# Edits to a minibinder against a Lactobacillales SHOCT domain-containing protein

The target is a SHOCT domain-containing protein from Lactobacillales.

Target sequence: MVRIYQSKLYHQPAYLDLLINIANSVIGDNEILYVALKGTFKEFLFCTDKNVYIVKQGYMTGHTFGNGIFSMPYKNITNAEVNYGFLGSGYFEISAGGMQNTRKSYWSNDPDKSAAKQPNSISIASKVVADSFNYAKNFILEKVNETHMPVNTVSTISPADEILKYKKLLDEGIITDEEFILKKKELLRL

Starting binder sequence: PISMTFKIKDGKIKTLYFTKENADQVVDEFLDEEGFGPEYYPNIEFLRAAVKAAVEDYEELNN

In silico complex, binder last:
């Protein structure tokens, strides 16, 4: 079963049991579920600590005989988008490197290329659902941004090692006492 | 009853309240009152499909 901290799970209360059952069928035991949402037509979004999943079921998505499963680790995601027009002509979409973003809306485009039938998109038909998917979009973009943060720069040089370097400069008369104290406060976040 | 909230012309928000039995009538009256004619046909088709999906979801949750 996927790990869930229920006080931290963002979800639609009316669909919780359905969402958990689907999440357990597609997400492994080593992931933590943070977001679980349903779109218009049996279209489900799951955001874990590691991946984004889109699960599609039923005839409106073209999956009469099984599930469509799209999964993408955050490092491979280039964008997440919510577009909500009027009369419920909205969508949520995940983009990866090299993907085309040209098939976005029922309103101005070919109905046969609807978000419901795209593996990386979810149909949005109401304002309340659009607001929920905006939360998911922001969660995803924050996770994507975290994959671009340099992890190793902090562990390369310790503040203590830097302070020792500046102490030697002070002892050699290259910097003043005032300069050393200022830099020491900076490095210790004082 | 089932409710759905839509953004309509001029950025206004409209909430429809419907049941399985009256969903088509509620949508028809809404479209007429708001003046959505045939030029909005793709959006109208999507709206009708979305209302039908909401009815189906409600029935599945109550079985």
């Amino acid at each position: 079963m996927v790990r869930i901290y229920q006080s931290k799970l963002y979800h639609q209360p009316a669909y919780l049991d359905l969402l958990i059952n689907i999440a357990n069928s597609v997400i492994g035991d080593n992931e933590i579920l943070y977001v679980a949402l349903k779109g218009t037509f049996k279209e489900f979004l799951f955001c874990t600590d590691k991946n984004v999943y889109i699960v599609k079921q039923g005839y409106m998505t073209g999956h009469t005989f099984g599930n469509g499963i799209f999964s993408m680790p955050y490092k491979n995601i280039t964008n997440a988008e919510v577009n909500y027009g009027f009369l419920g002509s909205g969508y949520f979409e995940i983009s990866a490197g090299g993907m085309q973003n040209t098939r976005k809306s029922y309103w101005s485009n070919d109905p046969d290329k609807s978000a419901a039938k795209q593996p990386n998109s979810i149909s949005i038909a109401s304002k309340v659902v659009a607001d929920s998917f905006n939360y998911a979009k922001n969660f995803i973009l924050e996770k994507v941004n975290e994959t671009h943060m340099p992890v190793n720069t902090v562990s390369t040089i310790s503040p203590a090692d830097e302070i020792l370097k500046y102490k030697k400069l002070l002892d050699e008369g290259i910097i003043t006492d005032e300069e050393f104290i200022l830099k020491k406060k900076e490095l210790l976040r004082l | 009853p089932i409710s759905m909230t839509f953004k309509i012309k001029d950025g206004k928000i409209k909430t429809l309240y419907f049941t399985k039995e009256n969903a088509d009538q509620v949508v028809d009256e809404f479209l007429d009152e708001e003046g959505f004619g045939p030029e909005y046909y793709p959006n109208i088709e999507f709206l009708r499909a979305a209302v039908k999906a909401a009815v189906e979801d409600y029935e599945e949750l109550n079985n």

All structures and binding outcomes here are computed predictions, not measurements.

## p.Ala49Trp

With p.Ala49Trp, the predicted interface is far worse than that of the starting design, which remains the incumbent. Ala49, in the binder's second helix, rests against target Phe41. The variant has no reliable bound structure, so its contacts are unknown, but the helix probably lies too close to the target to admit a bulky indole ring.

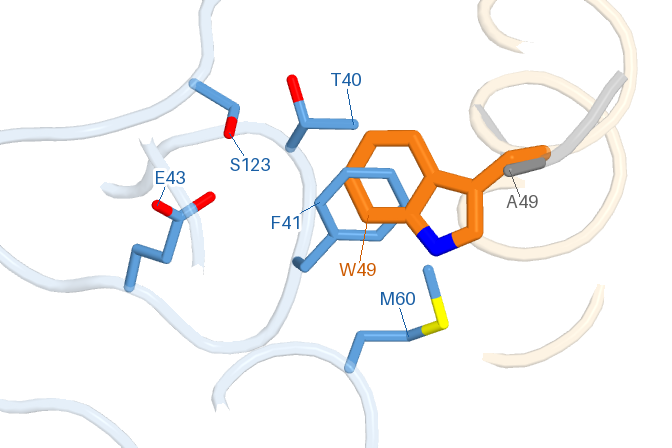
The p.Ala49Trp variant overlaid on the earlier pose, with the old side chain gray, the new one orange and target residues, including Thr40 and Phe41, blue. Throughout, dashed lines are the polar contacts of just the one model drawn; the text counts only contacts that most of the models share.

## p.Thr5Ser

For the p.Thr5Ser variant, predicted affinity improves, and it becomes the incumbent. Position 5, in the binder's first strand, keeps its backbone hydrogen bond with target Lys127 and adds one to target Tyr84.

Nearby, binder Lys7 trades its backbone bond to Tyr84 for packing against target Gly85 and Phe86, and binder Phe6 reaches target Ala125. Binder Phe36 and Tyr40 lose contact with Phe86. Removing threonine's methyl group may let the strand settle more comfortably against the target.

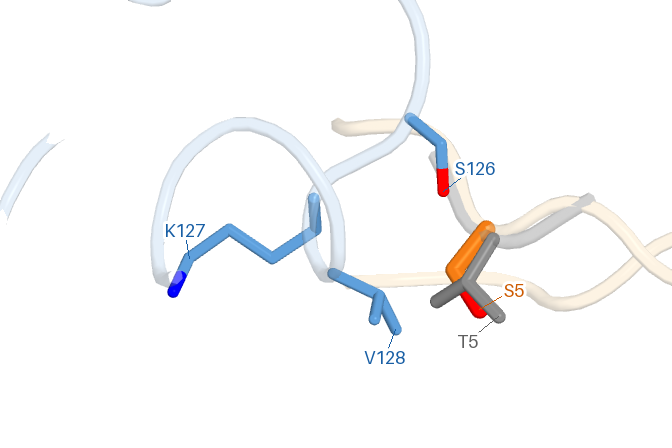
The p.Thr5Ser edit beside target Ser126, Lys127 and Val128.

## p.Leu31Ile

Swapped into the incumbent, p.Leu31Ile severely impairs modelled binding and is dropped. Leu31, in the binder's first helix, touches target Leu87, whereas the isoleucine variant cannot be placed with confidence. The two side chains are equally large and both hydrophobic, which points to shape: branching next to the backbone may upset the helix or its packing.

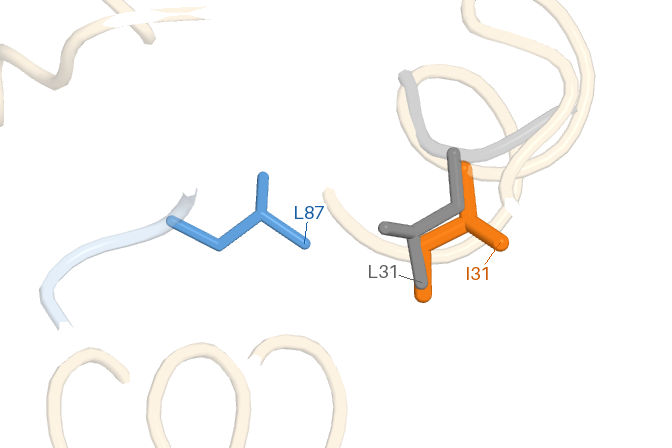
The p.Leu31Ile variant overlaid on the earlier pose, with target Leu87.

## p.Leu61Glu

Given p.Leu61Glu, the variant is expected to fall far short of the incumbent in binding, so leucine stays. Near the end of the binder's second helix, Leu61 lies against target Tyr15, while glutamate only grazes target Ala14. The likely cost is replacing a nonpolar partner for the aromatic ring with a charge that prefers water. Farther away, target Phe86 regains binder Phe36 and Tyr40, while binder Phe6 and Lys7 lose some packing.

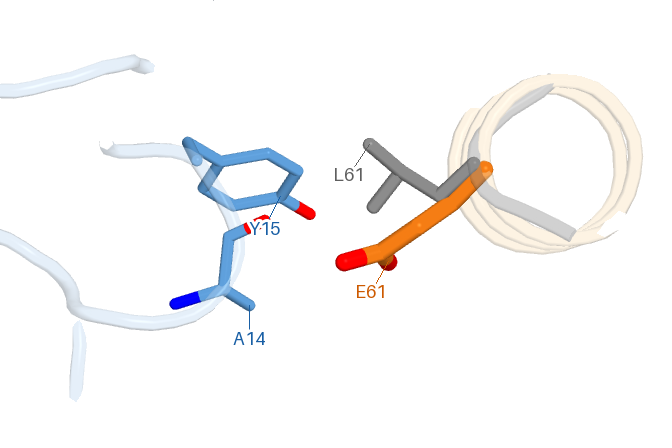
The p.Leu61Glu edit beside target Ala14 and Tyr15.

## p.Phe30Ile

For the binder carrying p.Phe30Ile, computed association is disfavored relative to the incumbent, and the edit is set aside. Phe30, in the binder's first helix, packs against target Leu87, but isoleucine makes no lasting target contact. The shorter side chain presumably cannot reach, and small contact shifts around target Tyr84 and Phe86 do not appear to compensate.

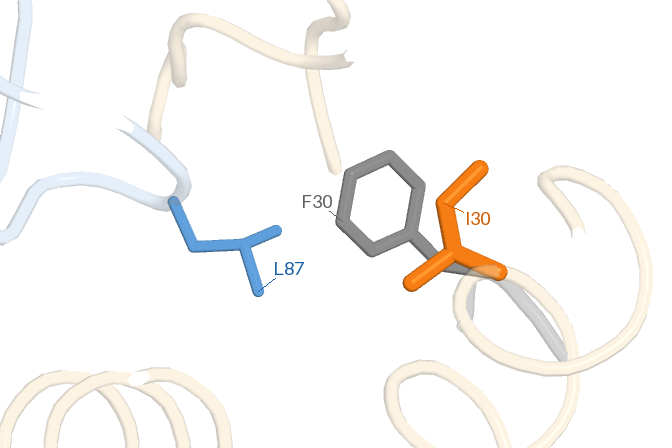
The p.Phe30Ile edit with target Leu87.

## p.Lys9Val

The p.Lys9Val variant's predicted grip on the target is far looser than before, so lysine is retained. Lys9, in the binder's first strand, only brushes target Phe86, and no dependable complex emerges with valine. So faint a contact does not explain so large a loss.

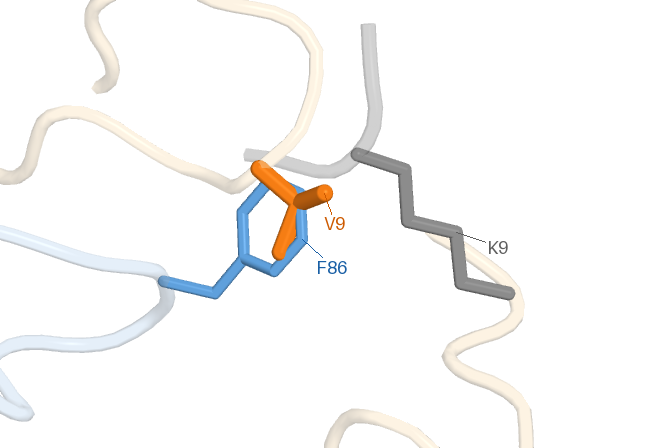
The p.Lys9Val variant overlaid on the earlier pose, with target Phe86.

## p.Phe46Asn

The modelled interface for p.Phe46Asn is far worse than the incumbent's, and the edit is discarded. Phe46, in the binder's second helix, touches several target residues in the starting design, including Phe41 and Tyr106, but has no consistent partner in the incumbent. The asparagine variant yields no trustworthy placement, so the contacts leave this result unexplained. Asparagine's low helix propensity is one possible factor.

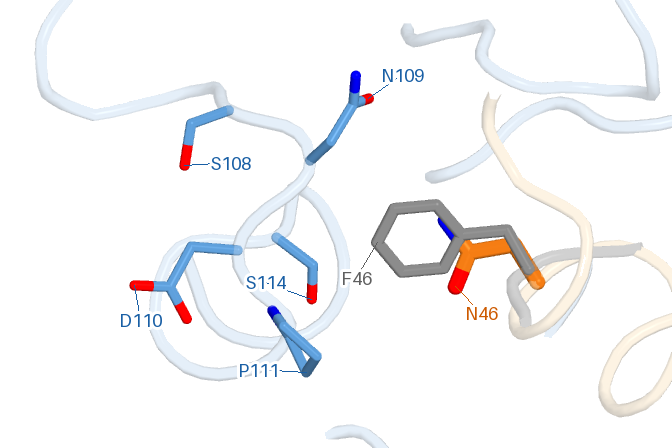
The p.Phe46Asn variant overlaid on the earlier pose, with target Ser108, Asn109 and Asp110.

## p.Asp57Glu

With p.Asp57Glu, predicted affinity declines, and the incumbent stands. Asp57, in the binder's second helix, forms salt bridges with both target Lys38 and Lys42. Glutamate keeps only the Lys38 bridge, although it packs against that lysine and target Tyr15 and hydrogen-bonds to the latter. Binder Glu56 also gains a hydrogen bond to target Tyr59. The charge is unchanged, so the shorter aspartate seems better placed to serve both lysines.

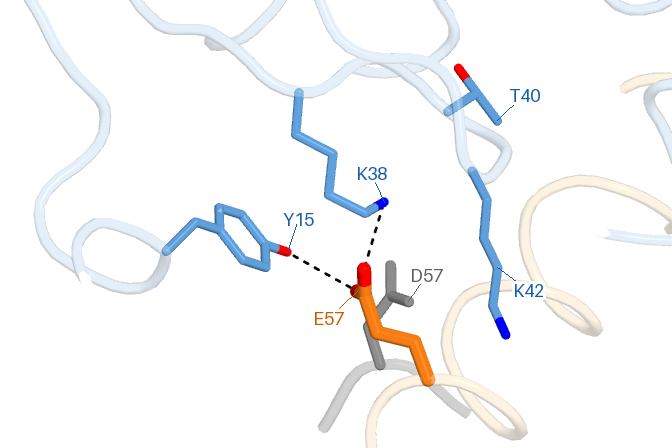
The p.Asp57Glu edit among target Tyr15, Lys38, Thr40 and Lys42.

## p.Ile13Tyr

Introducing p.Ile13Tyr boosts predicted binding, and the new incumbent carries it along with p.Thr5Ser. Position 13, in the binder's second strand, leans on target Lys127 before and after, but an aromatic ring may offer the lysine's long chain and charged tip a better surface.

The neighboring strand could also contribute: binder Met4 meets target Ser126, binder Phe6 meets target Gly88, and binder Lys7 recovers its backbone bond to target Tyr84. Binder Leu47 loses contact with target Leu87.

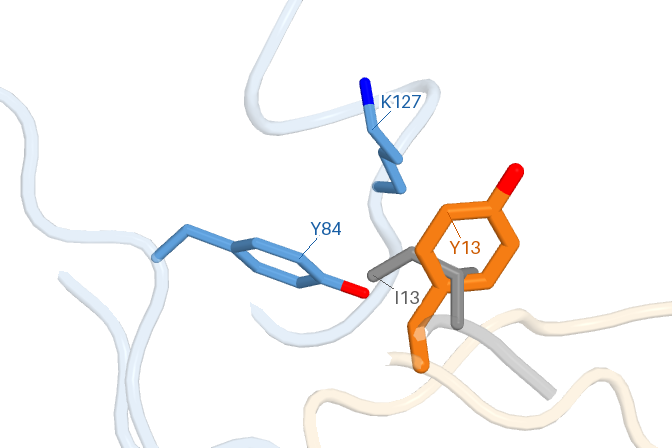
The p.Ile13Tyr edit beside target Tyr84 and Lys127.

## p.Phe36Ile

Given p.Phe36Ile, the variant is expected to bind about as well as the incumbent, which keeps its place. Either side chain at this binder loop position packs against target Phe86 and Leu87, suggesting that a hydrophobic group suffices without a ring. Elsewhere, binder Phe46 gains packing on target Ser123 through Ala125, while the binder's first strand loses its contact with target Gly88 and Lys7's hydrogen bonds to target Tyr84.

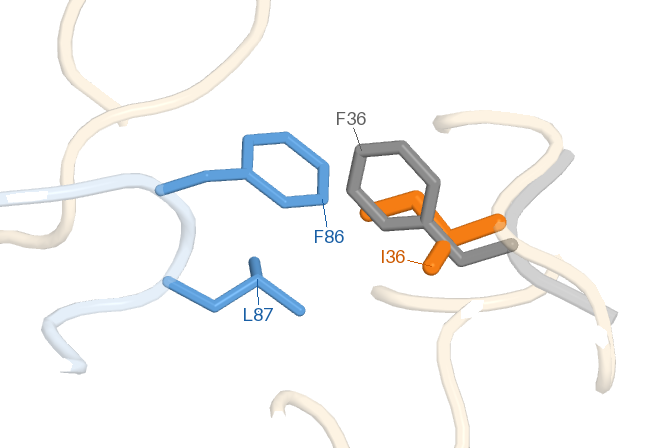
The p.Phe36Ile edit beside target Phe86 and Leu87.

## p.Lys7Val

With p.Lys7Val, modelled association is less favorable than the incumbent's, so the edit is left behind. In the binder's first strand, Lys7 lies along target Tyr84, Gly85 and Phe86. Valine preserves the backbone pairing with target Leu87 and the packing on Tyr84 and Gly85, but loses the Phe86 contact and the hydrogen bonds to Tyr84. Valine generally suits strands, yet it is probably too short to cover this target loop.

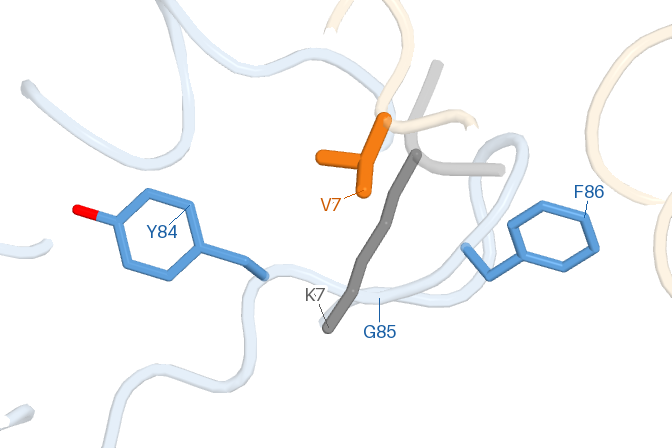
The p.Lys7Val edit along target Tyr84, Gly85 and Phe86.

## p.Tyr40Phe

The p.Tyr40Phe variant's computed hold on the target is looser than before, and tyrosine stays. Both rings pack against target Phe86 from a binder loop, though binder Lys7 loses its backbone bond to target Tyr84 in the variant. The hydroxyl seems to matter, but the contacts do not show why.

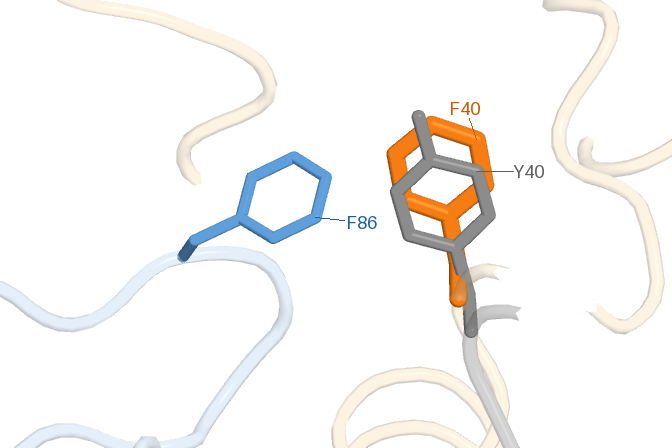
The p.Tyr40Phe edit beside target Phe86.

## p.Asn43Glu

The predicted interface for p.Asn43Glu is worse than the incumbent's, so asparagine is kept. Asn43, in the binder's second helix, packs against target Phe86 and Leu87 and hydrogen-bonds to the Phe86 backbone. Glutamate retains the packing without that bond, plausibly because a carboxylate cannot donate a hydrogen bond as an amide can.

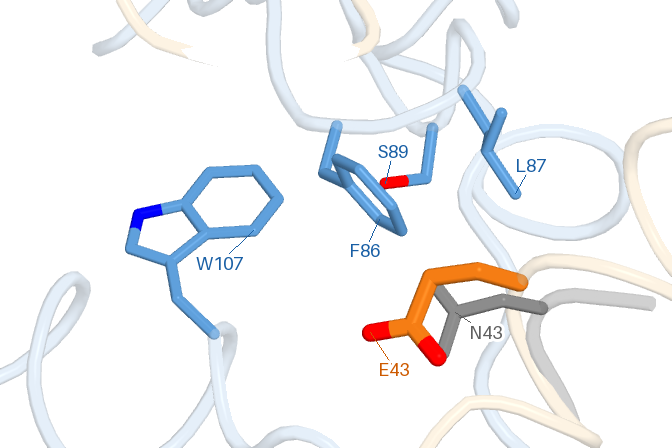
The p.Asn43Glu edit among target Phe86, Leu87, Ser89 and Trp107.

## p.Phe6Ile/p.Lys7Met/p.Phe36Ile/p.Phe46Ser

For p.Phe6Ile/p.Lys7Met/p.Phe36Ile/p.Phe46Ser, predicted affinity improves, and all four edits enter the incumbent. In the binder's first strand, Ile6 keeps contact with target Leu87 but gives up Gly88. Binder Met7 spans target Tyr84, Gly85 and Phe86 as lysine does and preserves the backbone pairing with Leu87, although neither it nor binder Ser5 now hydrogen-bonds to Tyr84.

In the binder's loop, Ile36 holds target Leu87 but releases Phe86. In its second helix, Ser46 touches only target Ser89, where phenylalanine also reaches Gly88 and Tyr106, and binder Leu47 returns to Leu87.

No single edit can take the credit, and p.Phe36Ile alone is about neutral. Still, the result suggests that reach matters more than charge at position 7, and that position 46 can do without a ring in this combination.

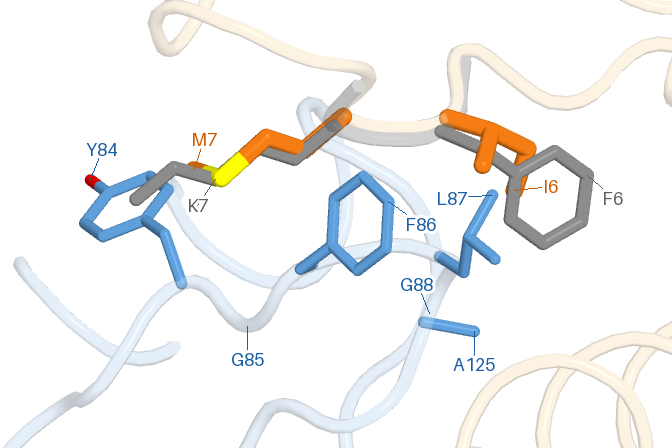
The p.Phe6Ile/p.Lys7Met edits beside target Tyr84 through Gly88 and Ala125.

## p.Ala53Ile

Placed in the incumbent, p.Ala53Ile sharply impairs predicted binding and is not kept. Ala53, in the binder's second helix, sits against target Thr40 and Phe41, and the isoleucine variant finds no convincing bound arrangement. As with binder Ala49 one turn away, there is probably little room for a large side chain.

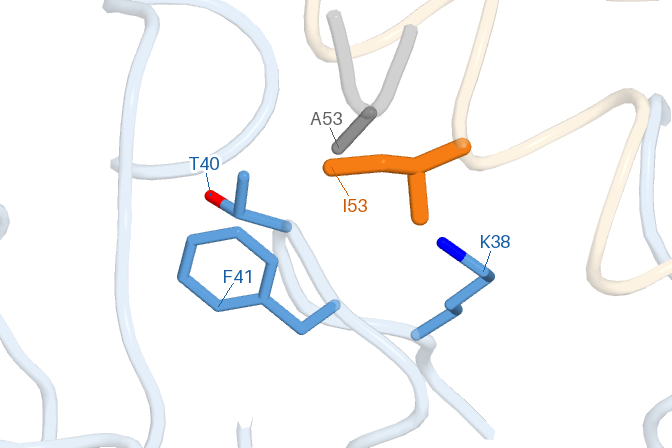
The p.Ala53Ile variant overlaid on the earlier pose, with target Lys38, Thr40 and Phe41.

## The resulting design and what the target wants

The best design carries p.Thr5Ser/p.Phe6Ile/p.Lys7Met/p.Ile13Tyr/p.Phe36Ile/p.Phe46Ser. It is predicted to bind far better than the start, with a confidently modelled interface.

Final binder sequence: PISMSIMIKDGKYKTLYFTKENADQVVDEFLDEEGIGPEYYPNIESLRAAVKAAVEDYEELNN

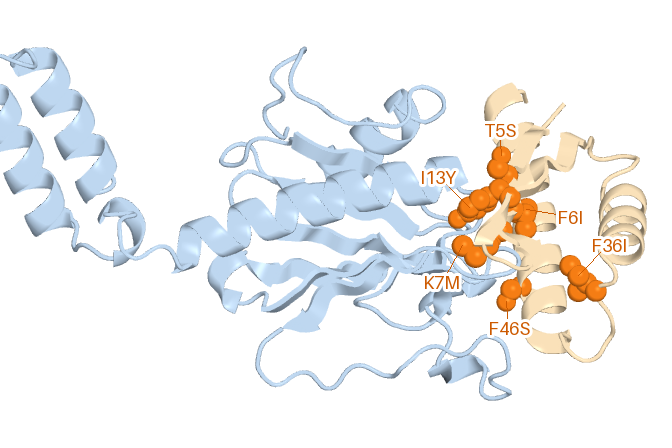
The whole final complex, with the target pale blue, the binder pale orange and side chains that differ from the start as orange spheres.

The predictions favor a binder strand whose backbone pairs with target Lys127 and Leu87, with serine at position 5 and a long side chain at 7. They also favor tyrosine at 13 against Lys127. Target Leu87 is best surrounded by hydrophobic binder residues, including Phe30, Leu31 and either phenylalanine or isoleucine at 36, while binder Tyr40 and Asn43 engage target Phe86.

Along the binder's second helix, the predictions prefer alanines at 49 and 53 facing target Phe41, aspartate at 57 bridging target Lys38 and Lys42, and leucine at 61 on target Tyr15. Binder Glu60 also pairs with Lys42, though no variant tests it.

They disfavor bulk at 49 or 53, glutamate at 43, 57 or 61, valine at 7 or 9, isoleucine at 30 or 31, phenylalanine at 40 and asparagine at 46. Several of these swaps look conservative, so side-chain length and branching deserve as much attention here as charge and hydrophobicity.